The target is a Dabb family protein from an unclassified Oceanispirochaeta.

Target sequence, possibly a single domain of the protein: MVRHIVLFSFNYPLDSNEVQELNSNFDKLPSLIPEVVKYAAGSNMSPENLEKGYQMCYVLDFKDAKDRDTYLVHPHHKAFVESAKPVLKDVLVFDFVPGEV

Starting nanobody (VHH) binder, numbered sequentially along the chain: QVQLVESGGGLVQAGGSLRLSCAASGSDFSILYSGWYRQAPGKQRELVAVIDNNGVADYADSVEGRSTISSDNAKNTVYLQLSSLKPEDTAVYYCNAVVRFRARPGAKEFYWGQGTQVTVSS

Folding the sequences together gives this model.
């Protein structure tokens, strides 16, 4: 299993129409791209003030790295990325295999 | 946490119809986006239909005109009506959904169901 973690910082407030539309589009990807096994997303609730300007976290699980790569080049993912570009201020991505040291 | 359970599958003669149900259970959630997929033996899982929380649906070309996806938001249930069934429609049918939790309104999760078998005899 490969876990793909994405953190977004936005040019707009979290409650803006621009961010709500981006999140609506992101929420469709797991149903449109069959390689997605699990998906969870949420806004920061950490009290430590260490989020460094990142406001939303998205976690996707794939069976393996091949399925993760298929997701990254999928036409629906590419369309999402193009629509997200003007809304995004910064992106952090971290991929790992759970339980592997 | 949410669980998706498909039902309504079974054996049906060619030309027949089936209504598949995807019941989502859990507390304090709503469905944001949902879909149906199918997987025939030896093939990859393929999209059948998707529906958003406004009832707007999209269909794969292979089933357009022979399927209808709908939702009952009060019951947290998504339906797939299949008609004019062919032996080529034989597959395990899976539902999926992205949900939003009321207690955590920014929180979203995605689930797959375990599947229901549809077998179309000639």
């Amino acid at each position: 299993m490969v876990r793909h973690i994405v953190l977004f910082s936005f040019n707009y407030p979290l409650d803006s129409n621009e961010v709500q539309e981006l999140n609506s589009n992101f929420d469709k990807l797991p149903s449109l791209i069959p390689e997605v096994v699990k998906y969870a997303a949420g806004s920061n609730m950490s009290p430590e003030n260490l989020e460094k300007g990142y406001q939303m976290c998205y976690v996707l699980d794939f069976k393996d790295a091949k399925d993760r790569d298929t997701y990254l080049v999928h036409p629906h993912h590419k369309a999402f990325v193009e629509s997200a570009k003007p809304v995004l201020k910064d992106v952090l991505v971290f991929d790992f295999v759970p339980g592997e040291v | 946490q949410v669980q998706l359970v498909e039902s309504g599958g079974g054996l049906v003669q060619a030309g027949g119809s089936l209504r598949l149900s995807c019941a989502a259970s859990g507390s304090d959630f709503s469905i944001l986006y949902s879909g149906w997929y199918r997987q025939a033996p030896g093939k990859q899982r393929e999209l059948v239909a998707v529906i958003d929380n406004n009832g707007v649906a999209d269909y794969a070309d292979s089933v357009e005109g022979r399927s209808t996806i709908s939702s009952d938001n009060a019951k947290n249930t998504v339906y797939l009506q299949l008609s004019s069934l062919k032996p080529e429609d034989t597959a395990v049918y899976y539902c999926n959904a992205v949900v939003r939790f009321r207690a955590r309104p920014g929180a979203k999760e995605f689930y797959w169901g375990q599947g229901t078998q549809v077998t179309v005899s000639s």

The structures and binding effects described here are plausible, but all are computed and none is measured.

The first variant, Y33N in the binder's CDR1, ranks far worse than the starting design. The tyrosine lies against K28 and S31 on a target helix. Asparagine still reaches K28 and hydrogen-bonds to the backbone of target D27, but gives up S31, while binder D52 gains a salt bridge to K28. The new polar contacts apparently cannot make up for the broad surface of the ring, and the starting design remains the baseline.

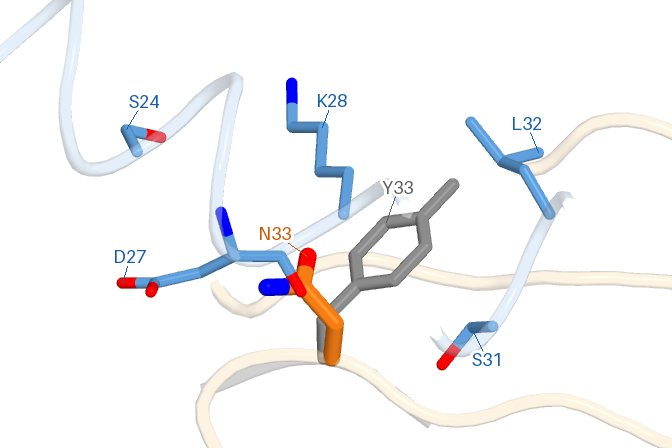
Y33N beside target D27, K28 and S31, with the old side chain in gray, the new one in orange and the target's residues in blue. Each close-up shows one of several predicted models, with close polar atoms joined by dashes; a bond that most other predictions lack is treated as absent in the text.

Pairing Y33L with S34I also has a strongly negative predicted effect. Leucine replaces the ring that rests on target K28 and S31, and isoleucine adds branched bulk where a serine only grazes S31. The model cannot place this binder with confidence, so there are no new contacts to interpret, and neither replacement can be singled out.

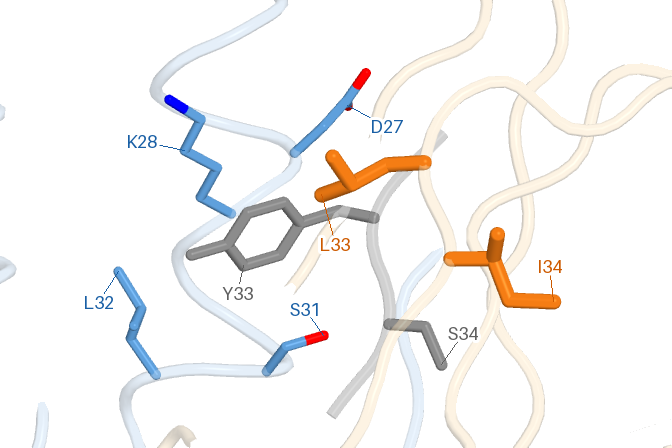
Y33L and S34I near target D27, K28, S31 and L32.

With E109I and F110V in CDR3, predicted affinity is much lower. In the baseline, E109 lies against target A40, while F110 covers P30 and the stretch from V36 to Y39 and pairs its backbone with that of Y39, on a target strand. No reliable binding geometry emerges for the variant. Losing the large ring is a plausible cause, although the change at 109 may contribute.

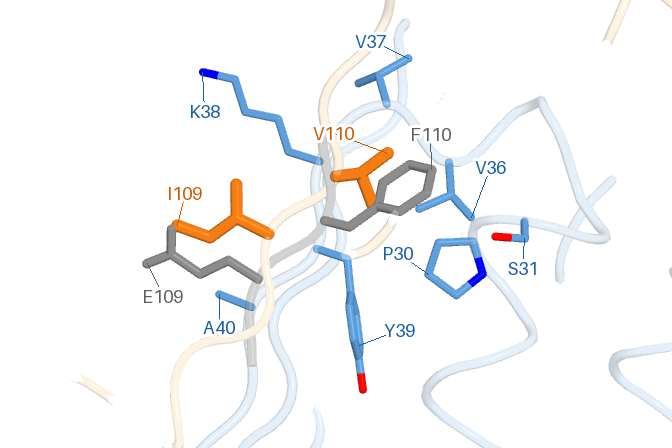
F110V and E109I with target P30, V36 to Y39, and A40.

The combination of S34A in CDR1 and N96D in CDR3 ranks better and becomes the baseline. Alanine brushes target S31 just as serine does, and aspartate keeps the asparagine's hydrogen bond and packing with that same residue. Elsewhere, binder Y37 loses a hydrogen bond to the backbone of target L32, and binder F110 loses contact with target V36 and K38. The contacts therefore do not explain the gain.

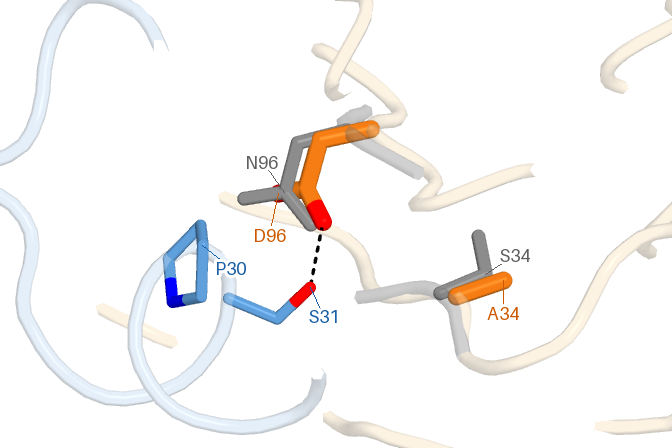
N96D and S34A near target P30 and S31.

K108R, in CDR3, has a positive predicted effect and is carried forward. The lysine forms a salt bridge with target D27 and pairs its backbone with A41. Arginine keeps both interactions and also packs against target N23, Y39 and A41. Its longer reach and flat guanidinium group probably let it fill the space between helix and strand while still offering a positive charge to the aspartate.

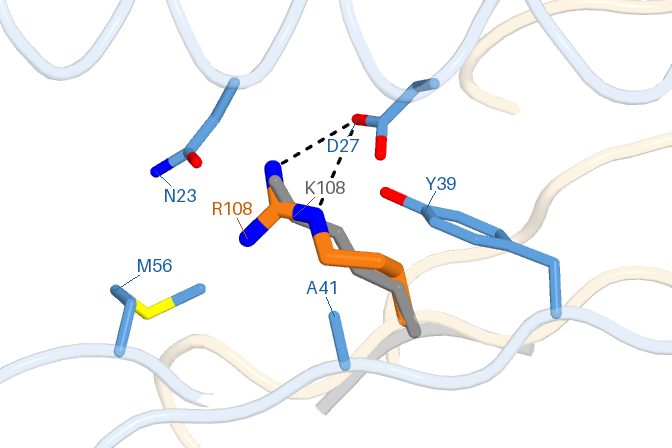
K108R among target N23, D27, Y39 and A41.

A34Y ranks much worse than this baseline. The tyrosine makes no more than the glancing contact with target S31 that alanine makes, but its surroundings change: binder Y37 now packs on S31 and hydrogen-bonds to the backbone of target P30 and S31, and binder V98 loses P30. I suspect that the large ring disturbs how the nanobody sits on the helix without adding useful surface of its own.

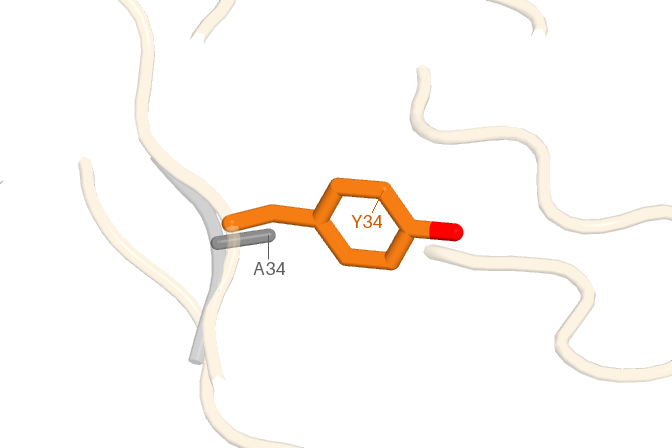
A34Y, with no target residue close enough to be drawn.

Predicted affinity is lower for the variant carrying Y33F, A107V and R108K. Phenylalanine preserves the packing on target K28 and S31, and valine at 107 stays as marginal to target A41 and G42 as alanine is. Lysine retains the D27 salt bridge but surrenders the packing on N23, Y39 and A41. Since this reverses the previous gain, position 108 is the likeliest cause, though the other replacements are not tested separately.

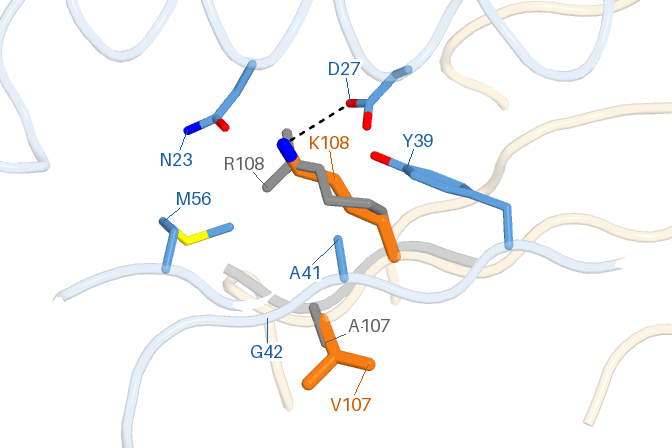
R108K and A107V near target N23, D27, Y39, A41 and G42.

Next come D96P and G106D, both in CDR3, and their predicted effect is strongly negative. Proline cannot keep the hydrogen bond to target S31 and hardly contacts it, while binder Y37 picks up contacts with S31 and P34. At 106, where glycine only skims the target, aspartate packs on S43 and hydrogen-bonds to its side chain and backbone. Those gains may be outweighed by the lost bond at 96, by proline's constraint on the backbone, or by the new charge at 106.

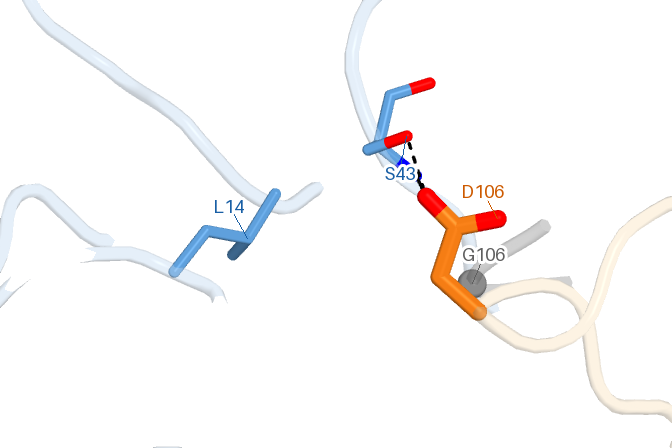
G106D next to target L14 and S43.

A variant with Y33F, V98T and R108S likewise ranks far below the baseline. F33 still covers target K28 and S31 and also reaches target L32. Threonine at 98 in CDR3 hydrogen-bonds to the backbone of target D27 but loses the valine's contact with P30. Serine at 108 keeps the backbone pairing with A41, yet offers D27 only a hydrogen bond in place of the salt bridge and the wider packing. Trading packing and charge for small polar groups seems a poor exchange here.

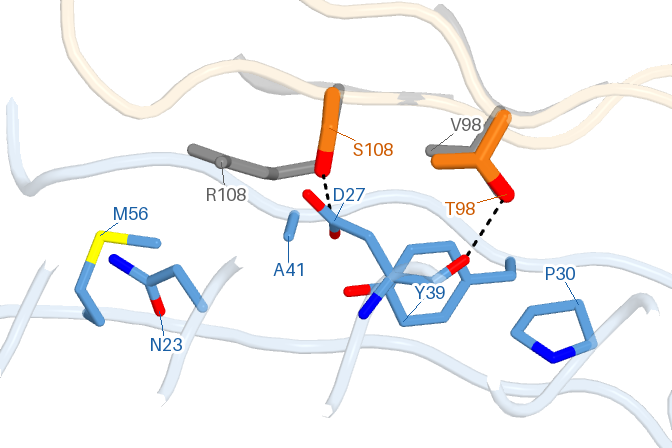
R108S and V98T with target N23, D27, P30, Y39 and A41.

Together, V56A, R102L and G106Y raise predicted affinity, and all three enter the baseline. Binder positions 56 in CDR2 and 102 in CDR3 have no persistent contact with the target before or after. Tyrosine at 106, however, turns the glycine's fleeting contacts into packing against target L14, S43 and M56. A ring is well suited to the leucine and methionine side chains and is the most natural explanation, although indirect effects of the other replacements cannot be excluded.

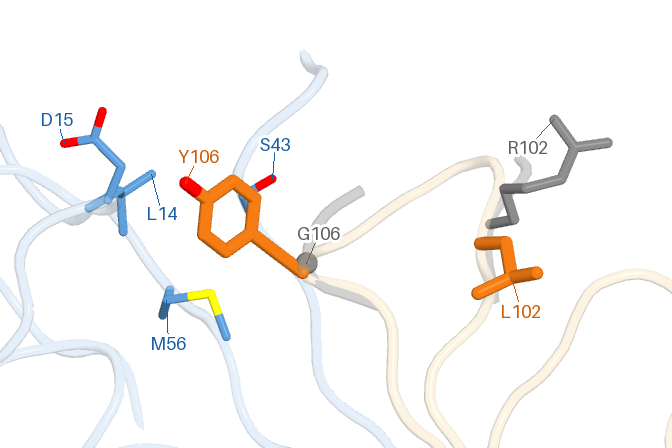
G106Y and R102L, with target L14, D15, S43 and M56.

For R104E, R108N and F110L, all in CDR3, the predicted effect is large and negative. Glutamate at 104 loses the arginine's faint contact with target M45. Asparagine at 108 hydrogen-bonds to target D27, but has no charge for a salt bridge and no longer packs on N23, Y39 or A41. Leucine at 110 keeps target P30 and Y39 and adds K38, and binder Y106 gains contacts too. Position 108 shows the clearest loss, though leucine may also fit less well than a ring.

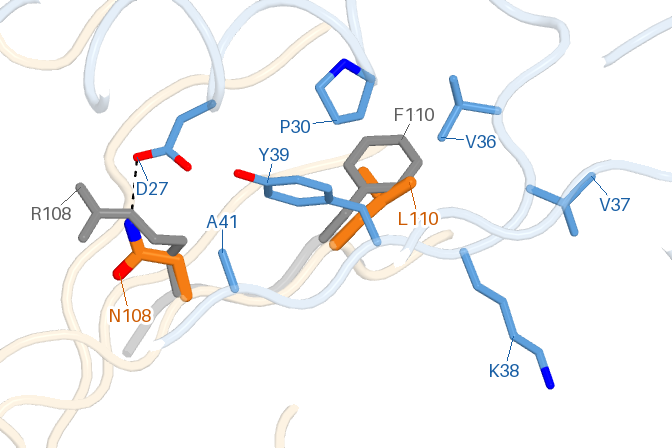
R108N and F110L near target D27, P30, K38, Y39 and A41.

R104V on its own ranks about the same as the baseline and is not kept. The arginine only brushes M45 in a target loop, and the valine has no lasting contact at all. This side chain appears to contribute little to the interface.

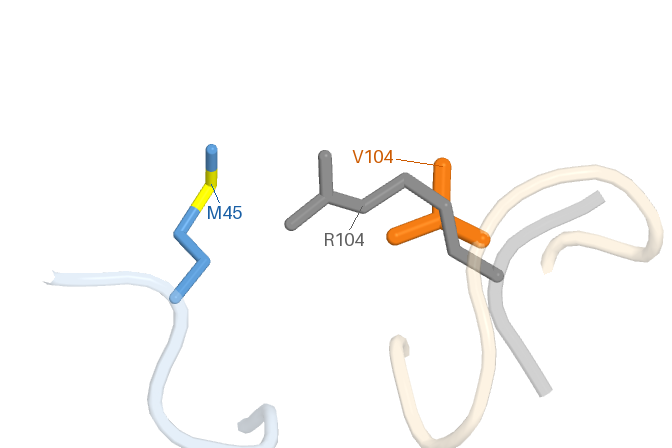
R104V near target M45.

Predicted affinity falls sharply with V98K, Y106M and F110I. These replacements alter the valine against target D27, P30 and Y39, the tyrosine against L14, S43 and M56, and the phenylalanine against P30 and Y39. The variant's placement on the target is too uncertain to read. Putting a charge into a packed site while removing both rings could well undermine the whole CDR3 contact, but the individual costs are unknown.

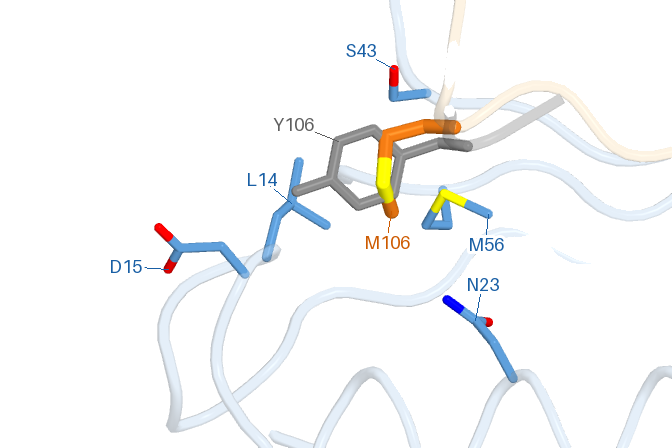
Y106M with target L14, S43 and M56.

The single replacement R108H ranks worse. Histidine keeps the backbone pairing with target A41 and both touches and hydrogen-bonds to D27, but the salt bridge and the packing on N23, Y39 and A41 disappear. Being shorter and mostly neutral, it presumably supplies neither the reach nor the charge that makes arginine fit.

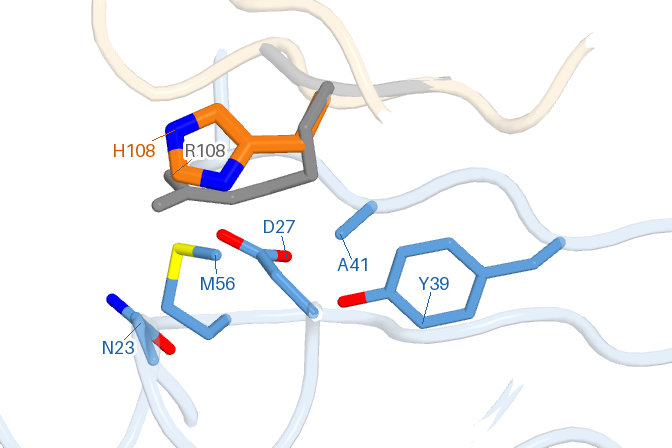
R108H among target N23, D27, Y39 and A41.

Combining L32V and Y33V in CDR1 with F110W has a negative predicted effect. Binder residue 32 stays peripheral to target D27, while V33 packs on D27 and K28 and lets go of S31. Tryptophan keeps target P30 and Y39 and extends over V36, V37 and K38. Binder D52 gains a salt bridge to K28, but binder V50, V98 and E109 lose their contacts with target L32, P30 and A40, respectively. The interface seems to shift unfavorably, and tryptophan's own effect remains unresolved.

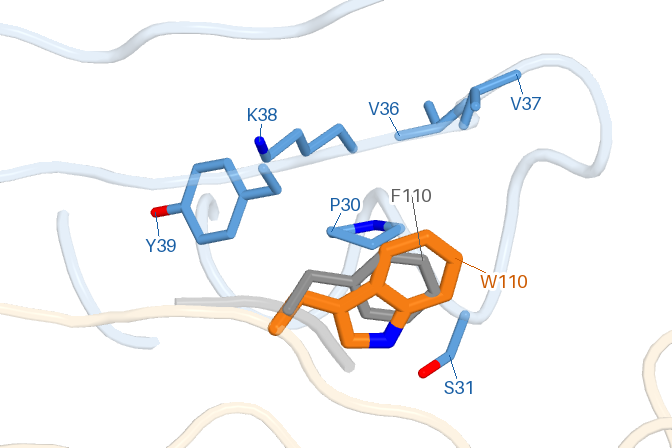
F110W with target P30 and V36 to Y39.

With F110R alone, predicted affinity is far lower. Arginine retains the packing on target P30 and Y39 and the backbone pairing with Y39, and even adds hydrogen bonds to the backbone of P30 and V36. No lost contact explains the drop. More likely, a proline and a tyrosine make better neighbors for a nonpolar ring than for a flexible, charged group that is costly to take out of water.

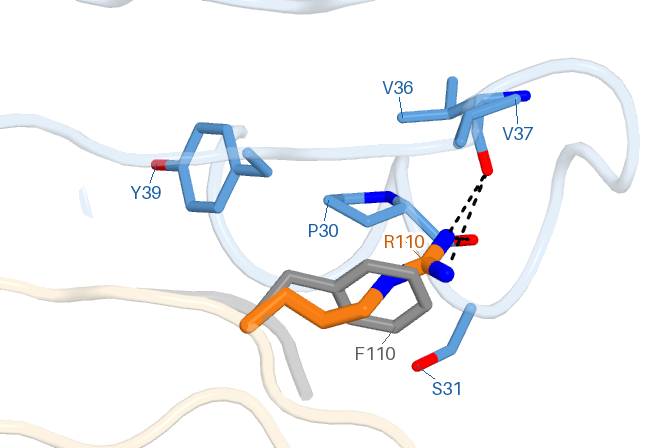
F110R near target P30, V36 and Y39.

F101Y, R108V and F110L together rank much worse. Binder position 101 makes no stable target contact with either ring, and L110 again touches target P30, K38 and Y39. Valine at 108 packs on target D27, Y39 and A41 but loses N23 and the salt bridge. Binder Y33 also trades target S31 for S24 and D27, and binder D96 loses S31 entirely. The CDR3 changes thus appear to unsettle the contacts along the helix as well.

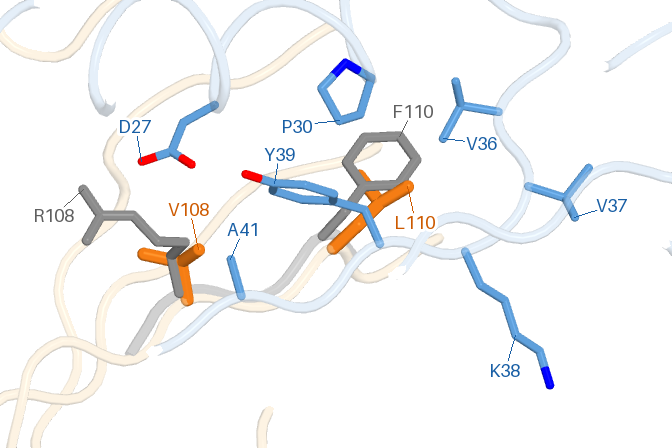
R108V and F110L with target D27, P30, K38, Y39 and A41.

The predicted effect of Y33Q is negative. Glutamine holds on to target K28 but not S31, and binder V98 loses target P30, while R45 in the binder framework gains a contact with target P34. As with asparagine, an amide seems unable to stand in for the ring across the helix, although the penalty is smaller here.

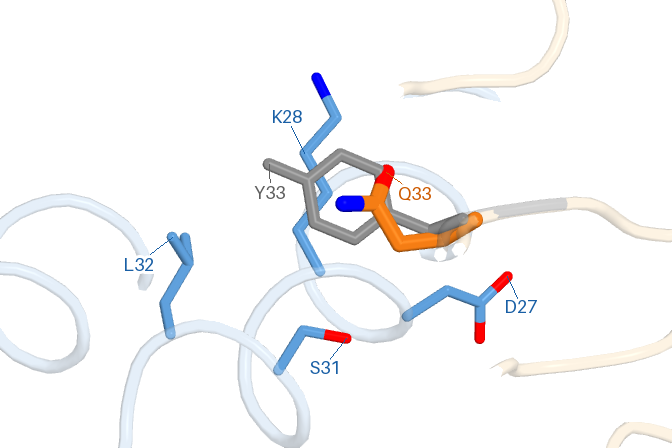
Y33Q beside target K28 and S31.

Restoring the starting residues with A56V and D96N leaves predicted affinity essentially unchanged, and the baseline stays. Binder residue 56 remains out of steady contact, and asparagine at 96 packs on and hydrogen-bonds to target S31 just as aspartate does. Unless the two effects cancel, the charge at 96 matters little, which hints that S34A drove the earlier gain of that pair.

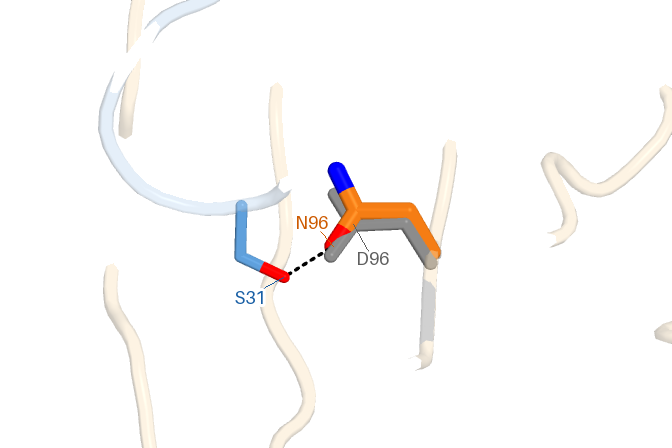
D96N next to target S31.

The best design overall carries S34A, V56A, N96D, R102L, G106Y and K108R. It ranks far better than the starting nanobody, and its interface is modelled with confidence.

Final sequence: QVQLVESGGGLVQAGGSLRLSCAASGSDFSILYAGWYRQAPGKQRELVAVIDNNGAADYADSVEGRSTISSDNAKNTVYLQLSSLKPEDTAVYYCDAVVRFLARPYAREFYWGQGTQVTVSS

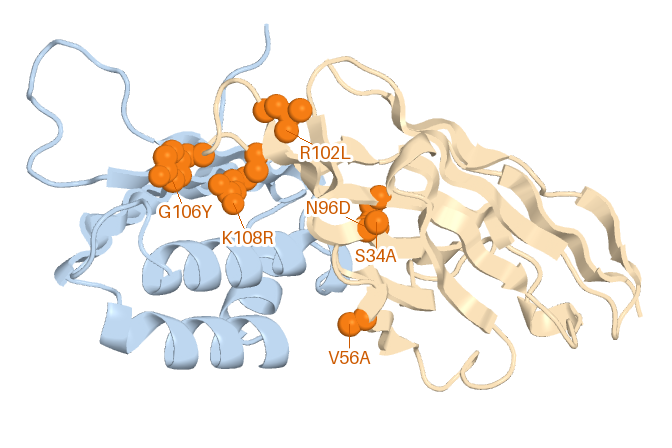
The whole final complex, with the target in pale blue, the binder in pale orange and the side chains that differ from the start as orange spheres.

For this target, the predictions favor a binder whose CDR3 pairs with the strand at Y39 and A41 while its side chains cover the neighboring helix. The best-supported preference is arginine at binder position 108, which combines a salt bridge to target D27 with packing on N23, Y39 and A41. They also favor phenylalanine at 110 against target P30 and Y39, and an aromatic ring at 33, tyrosine in the best design, against K28 and S31. On evidence from combined replacements only, they favor tyrosine at 106 over target L14, S43 and M56, a small nonpolar valine at 98, and aspartate or asparagine at 96 to hydrogen-bond with S31.

Binder position 34 is best kept small, whereas 56 and 104 look tolerant. The changes to avoid are a shorter or uncharged residue at 108, a positive charge at 110, an amide at 33 and a bulky residue at 34. In these models, extra hydrogen bonds do not compensate for giving up a well-seated ring or the salt bridge to target D27.